# Sequence variants of a minibinder against a bacterial archease domain-containing protein

Target, a bacterial archease domain-containing protein: MNQPTTHVSQTETAQVRWEHFPHQADMGVRGIGPTKEAAFEQAAMALTAVITNPESVRPVEAVSITCDAPDDELLLVDWLNALVYEMATRNMLFGRFAVQIHDHRLQATAWGEPVDVARHQPAVEVKGATYTALSVKEEQEPEGCWIAQCVVDV

Starting minibinder: EEITIKIKESDTFEELAEKVKEALEEELKIKEYWETEDENGNGYAAYFEVEDKDGETASVYLIQFLGTVTLYVYNEDFNISLELVDEDEQ

Predicted starting complex, target first:
């Protein structure tokens, strides 16, 4: 099959991070980045980090995901729940993500591998993303800092 | 050490990954290496686990998604970057 030539746009390493925040017996996941897409990617990193060290997950298989929602907050919940679904149905973990969002429609690739109990030592199973503490916002300071977060049920 | 990897707009993902691999191998030991492509052809990833002479390691991801190429380096002690160059350079 012939594919169109892809134009390469060089991008340097982005300023991104993920965090956890406590919420009773569950866990808050938070992604932070210079774009909404980067924040969604980092929220997914935070999701995996509830289960295992994301660096232990080898990118040997790629899974495509699409989501469509009425707003950014519901899109984040759908995104994280799609990942929970794929992890459960494929018996996989994912450690790397690429996300593109247009008009509350998300296209993504998740990279990972089948669960290896000895290497991954999974701590818990995530049951799903919830609407608790749900927020997708661009911060005023620093400008261009996006935060995407919610509580996940463990 | 600083490692700068020269790439071109015309490089295919295979060419990008090979350039990264070669540049990393000049100064580092590659312990693991994987390439993947999603089923839709929208996302490509090459993964490198590298080790320096002191035994310090880093995970390096080369990702191309919907035409955008990004290099991620997961250890601040490693200075690895991409440099986009003109098509006529070698």
């Amino acid at each position: 099959m012939n594919q169109p030539t892809t134009h390469v746009s060089q991008t340097e390493t982005a300023q991104v991070r993920w965090e956890h925040f406590p919420h009773q017996a569950d866990m808050g996941v938070r992604g932070i980045g210079p774009t909404k897409e980067a924040a969604f990617e980092q929220a997914a990193m935070a999701l995996t980090a509830v289960i295992t060290n994301p660096e232990s997950v080898r990118p040997v298989e790629a899974v495509s995901i699409t989501c469509d929602a009425p707003d950014d907050e519901l899109l984040l919940v759908d995104w994280l729940n799609a990942l929970v679904y794929e992890m459960a149905t494929r018996n996989m973990l994912f450690g790397r993500f690429a996300v593109q969002i247009h008009d509350h429609r998300l296209q993504a690739t998740a990279w990972g591998e089948p669960v290896d109990v000895a290497r991954h030592q999974p701590a818990v199973e995530v049951k799903g993303a919830t609407y608790t503490a749900l927020s997708v916002k661009e911060e005023q300071e620093p400008e261009g800092c996006w935060i995407a977060q919610c509580v996940v049920d463990v | 050490e600083e490692i700068t990897i020269k790439i071109k707009e015309s490089d295919t993902f295979e060419e990008l990954a090979e350039k990264v691999k070669e540049a990393l191998e000049e100064e580092l030991k590659i312990k693991e290496y994987w390439e993947t492509e999603d089923e839709n052809g929208n996302g490509y990833a090459a993964y490198f686990e590298v080790e320096d002479k002191d035994g310090e390691t880093a995970s390096v991801y080369l990702i191309q998604f919907l035409g955008t190429v990004t290099l991620y380096v997961y250890n601040e002690d490693f200075n690895i970057s991409l440099e986009l160059v003109d098509e006529d350079e070698q």

All structures and all effects of the binder edits were predicted by computation, not measured.

## The binder's central strands and their loops

Round 1 combined Y44M and T70Y. Carrying these edits, the binder was about unchanged in predicted binding from the starting design. Met44, like the tyrosine before it, only grazed target Trp111. Thr70 had brushed target Thr11, whereas the larger Tyr70 rested against target Ser9. Binder Asp38 gained a contact with target Ala62, but binder Leu82 lost a backbone hydrogen bond to target Gln10, so gains and losses may have cancelled. The starting design remained the parent sequence, meaning the best so far and the basis for the next round.

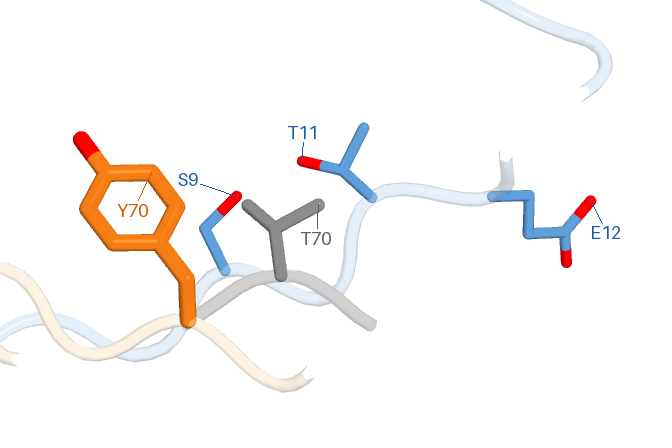
The T70Y site is shown with the old side chain in gray, the new one in orange, and target Ser9, Thr11 and Glu12 in blue. Here and below, any dashes link polar atoms that lie close in one sampled model; the text goes by what most predictions agree on, which may be fewer bonds.

Round 2 introduced N40H and A45W, and the predicted verdict was weaker binding. In the parent sequence, Asn40 hydrogen-bonded to target Ser64 and Ala45 lay against target Trp111. The variant could not be placed reliably on the target. Histidine may have disrupted the hydrogen bond, or tryptophan may have been too bulky beside target Trp111. Neither edit was kept.

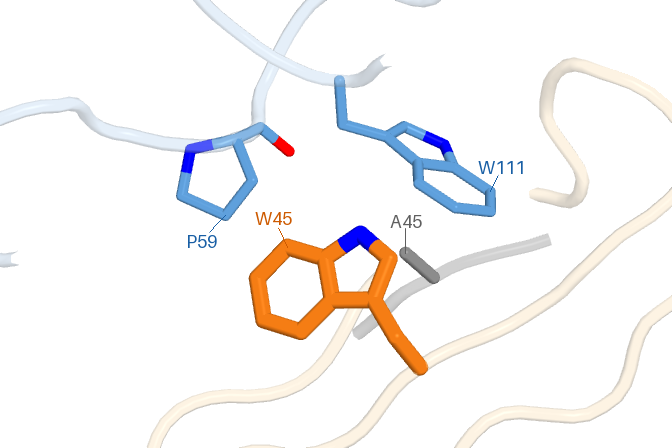
The A45W site is shown with target Pro59 and Trp111.

In round 3, a binder edited by Y47M and Y72L was expected to bind less strongly than the parent sequence. Tyr47 had packed against target Pro59, and Tyr72 had made marginal contact with target Glu41. Aromatic rings often sit well against proline, so losing the ring at position 47 was a plausible cost, although no dependable bound structure was available to check this. The pair was dropped.

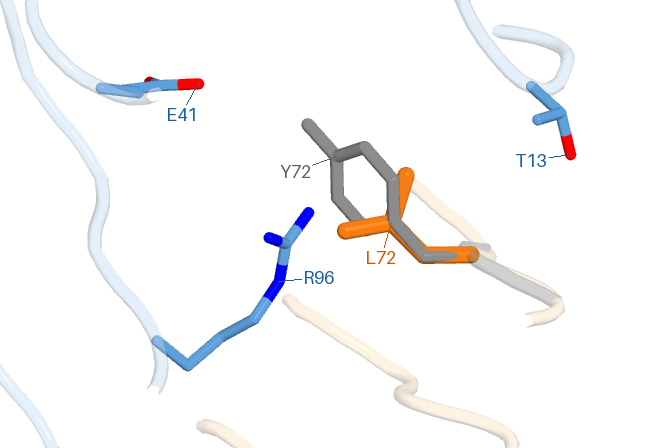
Y72L is overlaid on the parent pose with target Thr13, Glu41 and Arg96.

In round 4, the N42D and F65I variant was predicted to bind worse than the parent sequence and was set aside. Asn42 had only skimmed target Gln107, but Phe65 had spread across target Ala98, Val99, Gln100, Ala108 and Thr109. The variant's placement was uncertain. A smaller, branched isoleucine might cover that strand surface less well than a flat ring, though the new charge at position 42 could also have mattered.

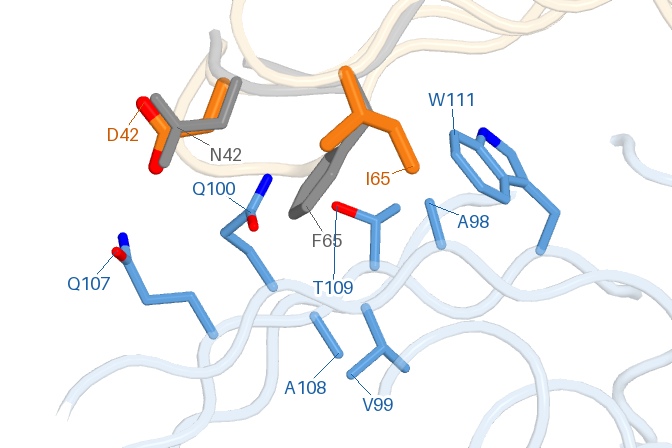
F65I and N42D are overlaid on the parent pose with target residues including Ala98, Gln100, Gln107 and Thr109.

Round 5 paired E9D with L66V, which seemed to leave predicted affinity lower than that of the parent sequence. Both positions lay in loops, with Glu9 lightly touching target Thr6 and Val8, and Leu66 resting on target Gln100. Each edit preserved the side chain's character but shortened it, so lost reach was a possible cause. No clear binding arrangement emerged, and neither edit was retained.

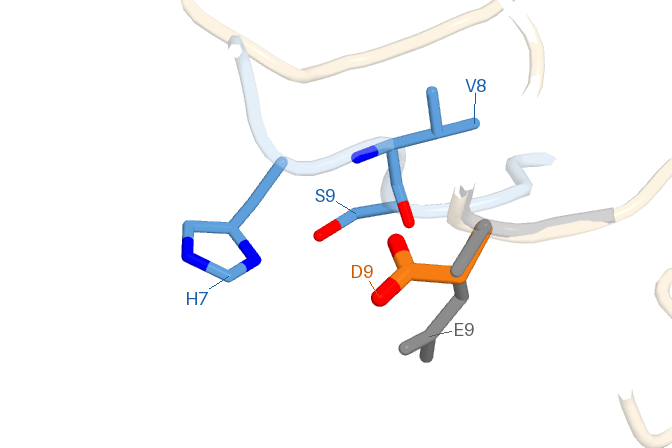
E9D is overlaid on the parent pose with target His7, Val8 and Ser9.

## The surface around target Pro59, Arg96 and Trp111

Round 6 tested E39S with Y47R. In silico, affinity declined relative to the parent sequence, which was retained. Glu39 had scarcely reached target Ser64, while Tyr47 had lain against target Pro59. The new contacts could not be assigned, but arginine removed the ring and may have brought a positive charge too near target Arg58. Together with round 3, this suggested a preference for tyrosine at position 47, although each round included a second edit.

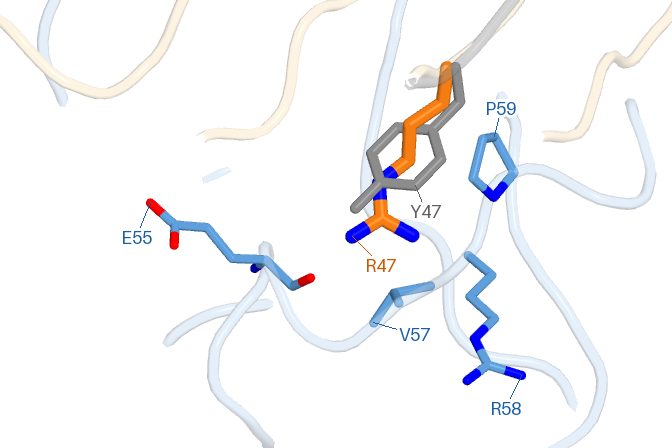
Y47R is overlaid on the parent pose with target Glu55, Val57, Arg58 and Pro59.

Carrying E1M and A45I in round 7, the binder was greatly improved in predicted binding over the parent sequence. Position 1 had no lasting contact with the target before or after. Ala45, on the third strand, had touched only target Trp111, whereas Ile45 also reached target Pro59 and Arg96. A medium-sized hydrophobic side chain plausibly filled space that alanine had left open, though A45I was not tested alone.

Binder Thr36 also moved its hydrogen bond from target Trp111 to the backbone of target Pro59. Target Thr13 gained packing from binder Tyr72 and a hydrogen bond from the backbone of binder Val73. This variant became the parent sequence.

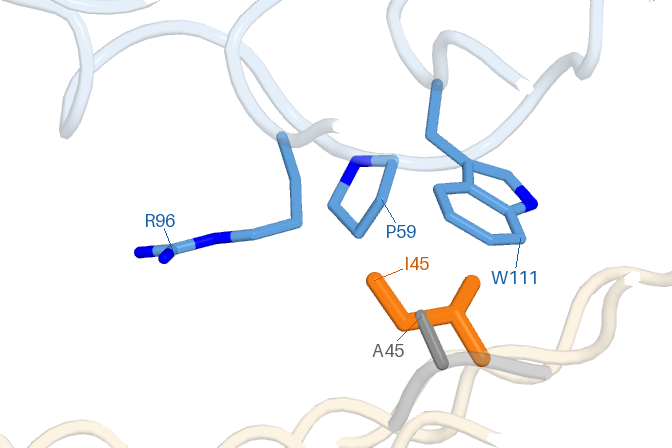
The A45I site is shown with target Pro59, Arg96 and Trp111.

For E32W and Y74W in round 8, the computed verdict was improved binding over the parent sequence. Glu32 had made only glancing contact with target Arg58 in that parent, while Trp32 lay against target Arg58 and Val60. Tyr74 had contacted target Thr13 and Arg96, hydrogen-bonding to the latter; Trp74 instead packed against and hydrogen-bonded to target Glu55.

Elsewhere, binder Trp34 gained a hydrogen bond to the backbone of target Val60, binder Glu49 formed a salt bridge with target Arg58, and binder Tyr61 met target Pro59. Binder Thr36 lost its hydrogen bond and its packing against target Glu61 and Trp111. The gain could not be assigned to either edit, and both were carried forward.

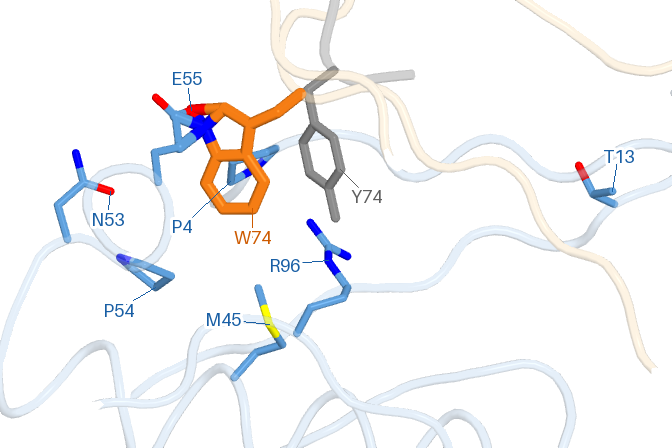
The Y74W site is shown with target residues including Thr13, Glu55 and Arg96.

Edited by I63Q and L84Y in round 9, the binder was expected to bind far less strongly than the parent sequence. Ile63 had sat against target Arg96 and Trp111, whereas Leu84 had only brushed target Gln10. The variant had no reliable bound pose and was discarded. A polar amide was probably a poor substitute for isoleucine beside the target's tryptophan ring, but a cost from the larger Tyr84 could not be excluded.

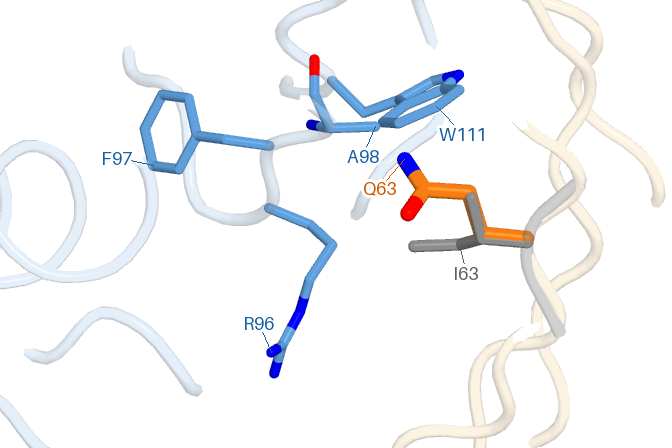
I63Q is overlaid on the parent pose with target Arg96, Phe97, Ala98 and Trp111.

In round 10, the W32E and W34I variant was predicted to bind better than the parent sequence. Both edits lay on the second strand. The restored Glu32 gave up contact with target Val60 but formed a salt bridge with target Arg58. Ile34 could not make the tryptophan's hydrogen bond to the backbone of target Val60, yet it extended the packing from that residue to target Arg58 and Pro59.

Binder Thr36 recovered the contacts lost in round 8, while binder Tyr61 parted from target Pro59. Replacing two bulky rings may have let the strand fit this stretch of the target more closely. Both edits entered the parent sequence.

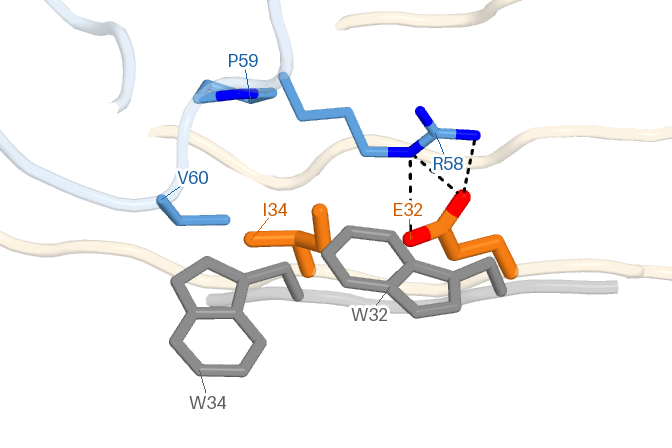
W34I and W32E are shown with target Arg58, Pro59 and Val60.

## The interface rim and the binder's fourth strand

Round 11 introduced T68K and E76D, which appeared to leave predicted affinity about where it was in the parent sequence. Thr68 had made no persistent contact, while the longer Lys68 reached target Gln10. Loop position 76 had no stable contact with either acid. The binder shifted on the target without an evident benefit, and the edits were not adopted.

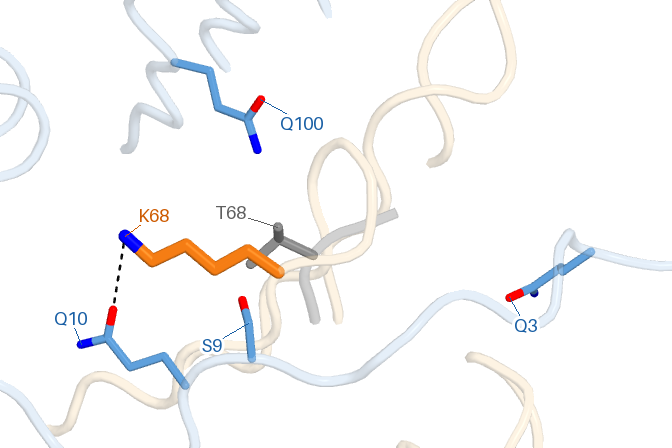
The T68K site is shown with target Gln3, Ser9, Gln10 and Gln100.

Round 12 combined Y61R and I63E, and computed affinity fell far below that of the parent sequence. Tyr61 had packed against target Arg96, and Ile63 against target Trp111. The variant could not be positioned with confidence and was rejected. Arg61 may have been repelled by target Arg96, and burying Glu63 would be expected to cost it favorable interactions with water.

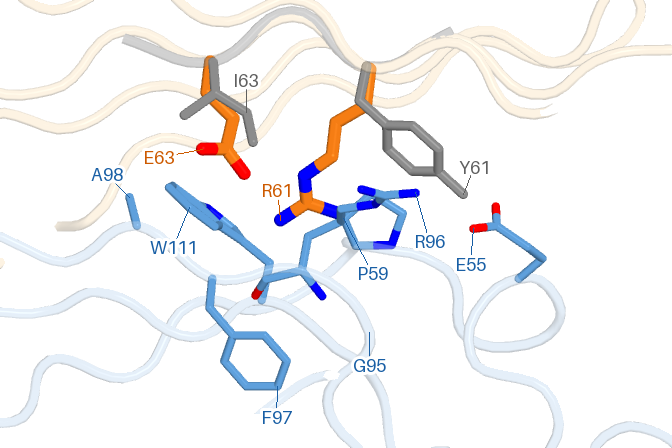
Y61R and I63E are overlaid on the parent pose with target residues including Pro59, Arg96 and Trp111.

Carrying W74Y and S81Q in round 13, the binder was essentially unchanged in predicted binding, so the parent sequence stood. Position 74 exchanged tryptophan's contact with target Glu55 for tyrosine's packing against target Thr13 and Arg96, with a hydrogen bond to the arginine. Gln81 grazed target Gln10 and Glu12, where serine had made no consistent contact, and binder Tyr72 lost its hydrogen bond to target Glu41. The two aromatic residues at position 74 seemed to offer comparable alternatives.

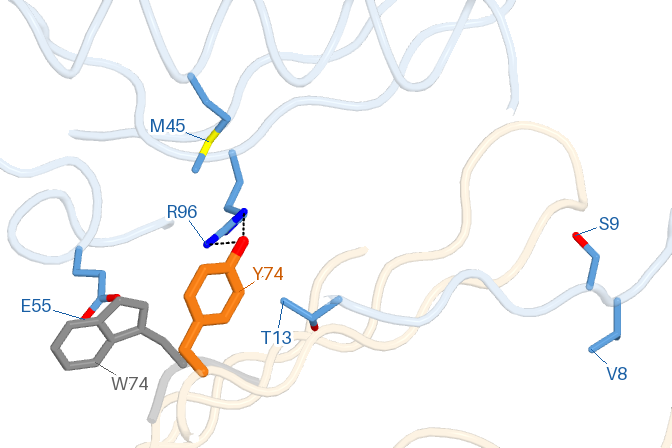
The W74Y site is shown with target residues including Thr13, Glu55 and Arg96.

For E32W and L84V in round 14, predicted binding held steady against the parent sequence. Trp32 still lay against target Arg58 but lacked the salt bridge, and Val84 found a contact with target Val8 that leucine had not made. Binder Tyr47 replaced binder Ile34 in packing against target Arg58, and binder Leu71 formed a backbone-to-backbone hydrogen bond with target Ser9. These gains may have offset the lost charge pair. Neither edit was kept.

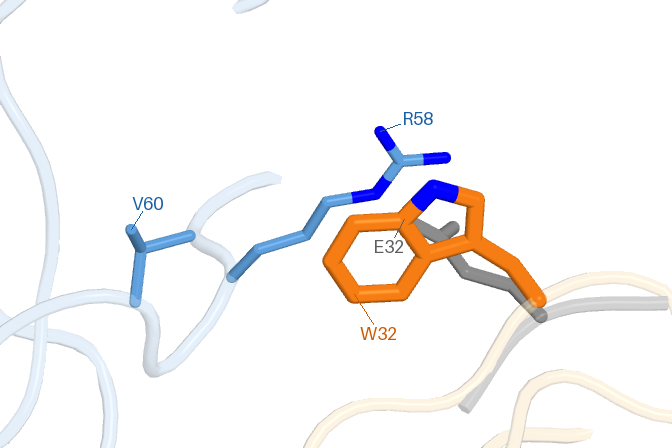
The E32W site is shown with target Arg58 and Val60.

Edited by Y61L and E76D in round 15, the binder was expected to bind far less strongly than the parent sequence. Leu61 still touched target Arg96, as tyrosine had, and position 76 still had no stable contact, so the contacts did not explain the drop, although the pose shifted. E76D had been tolerated alongside T68K in round 11, making Y61L the likelier cause. An aromatic ring can interact favorably with arginine's charged group in a way leucine cannot. The edits were discarded.

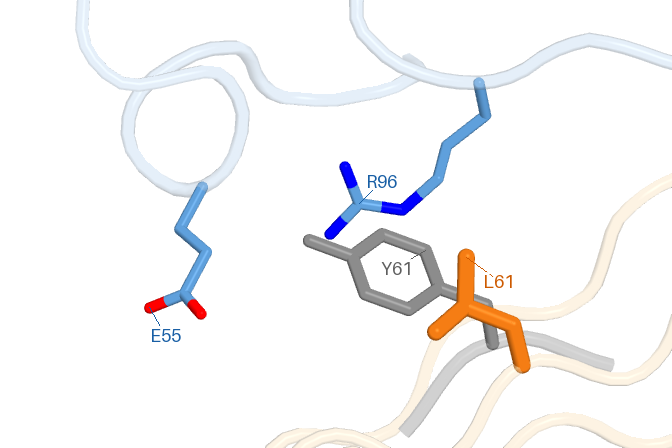
The Y61L site is shown with target Glu55 and Arg96.

## The whole interface

The best design was the round 10 variant, which differed from the start by E1M, W34I, A45I and Y74W and was predicted to bind far better.

Final minibinder: MEITIKIKESDTFEELAEKVKEALEEELKIKEYIETEDENGNGYIAYFEVEDKDGETASVYLIQFLGTVTLYVWNEDFNISLELVDEDEQ

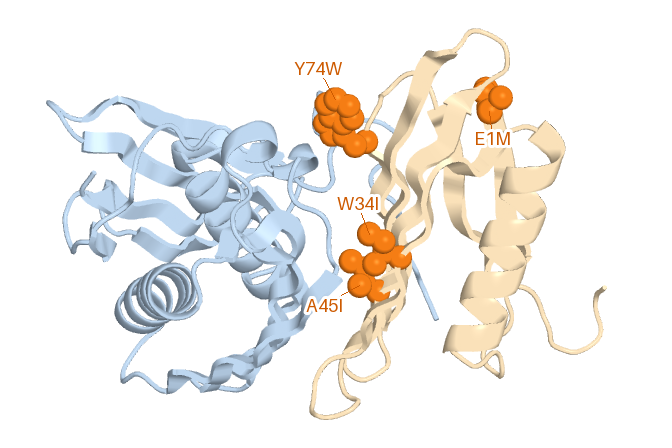
The final complex is shown with the target in pale blue, the binder in pale orange and the side chains that differ from the start as orange spheres.

The predictions favored a binder sheet that covered target Pro59, Val60, Arg96 and Trp111 with hydrophobic and aromatic side chains: isoleucine at binder positions 34, 45 and 63, and tyrosine at 47 and 61. They also favored keeping binder Phe65 and Leu66 over the target strands around Gln100 and Gln107. Binder Thr36, Asp38, Asn40 and Tyr72 supplied the surrounding hydrogen bonds. There was more latitude at binder position 32, which accepted glutamate or tryptophan beside target Arg58, and at 74, which accepted tryptophan or tyrosine.

Because edits were made in pairs, preferences at single positions remained inferences. Within that limit, the predictions argued most strongly against losing the ring at binder position 61 or placing a polar or charged residue at 63. They also disfavored tryptophan at 45, non-aromatic residues at 47 and 65, and a shorter side chain at 66.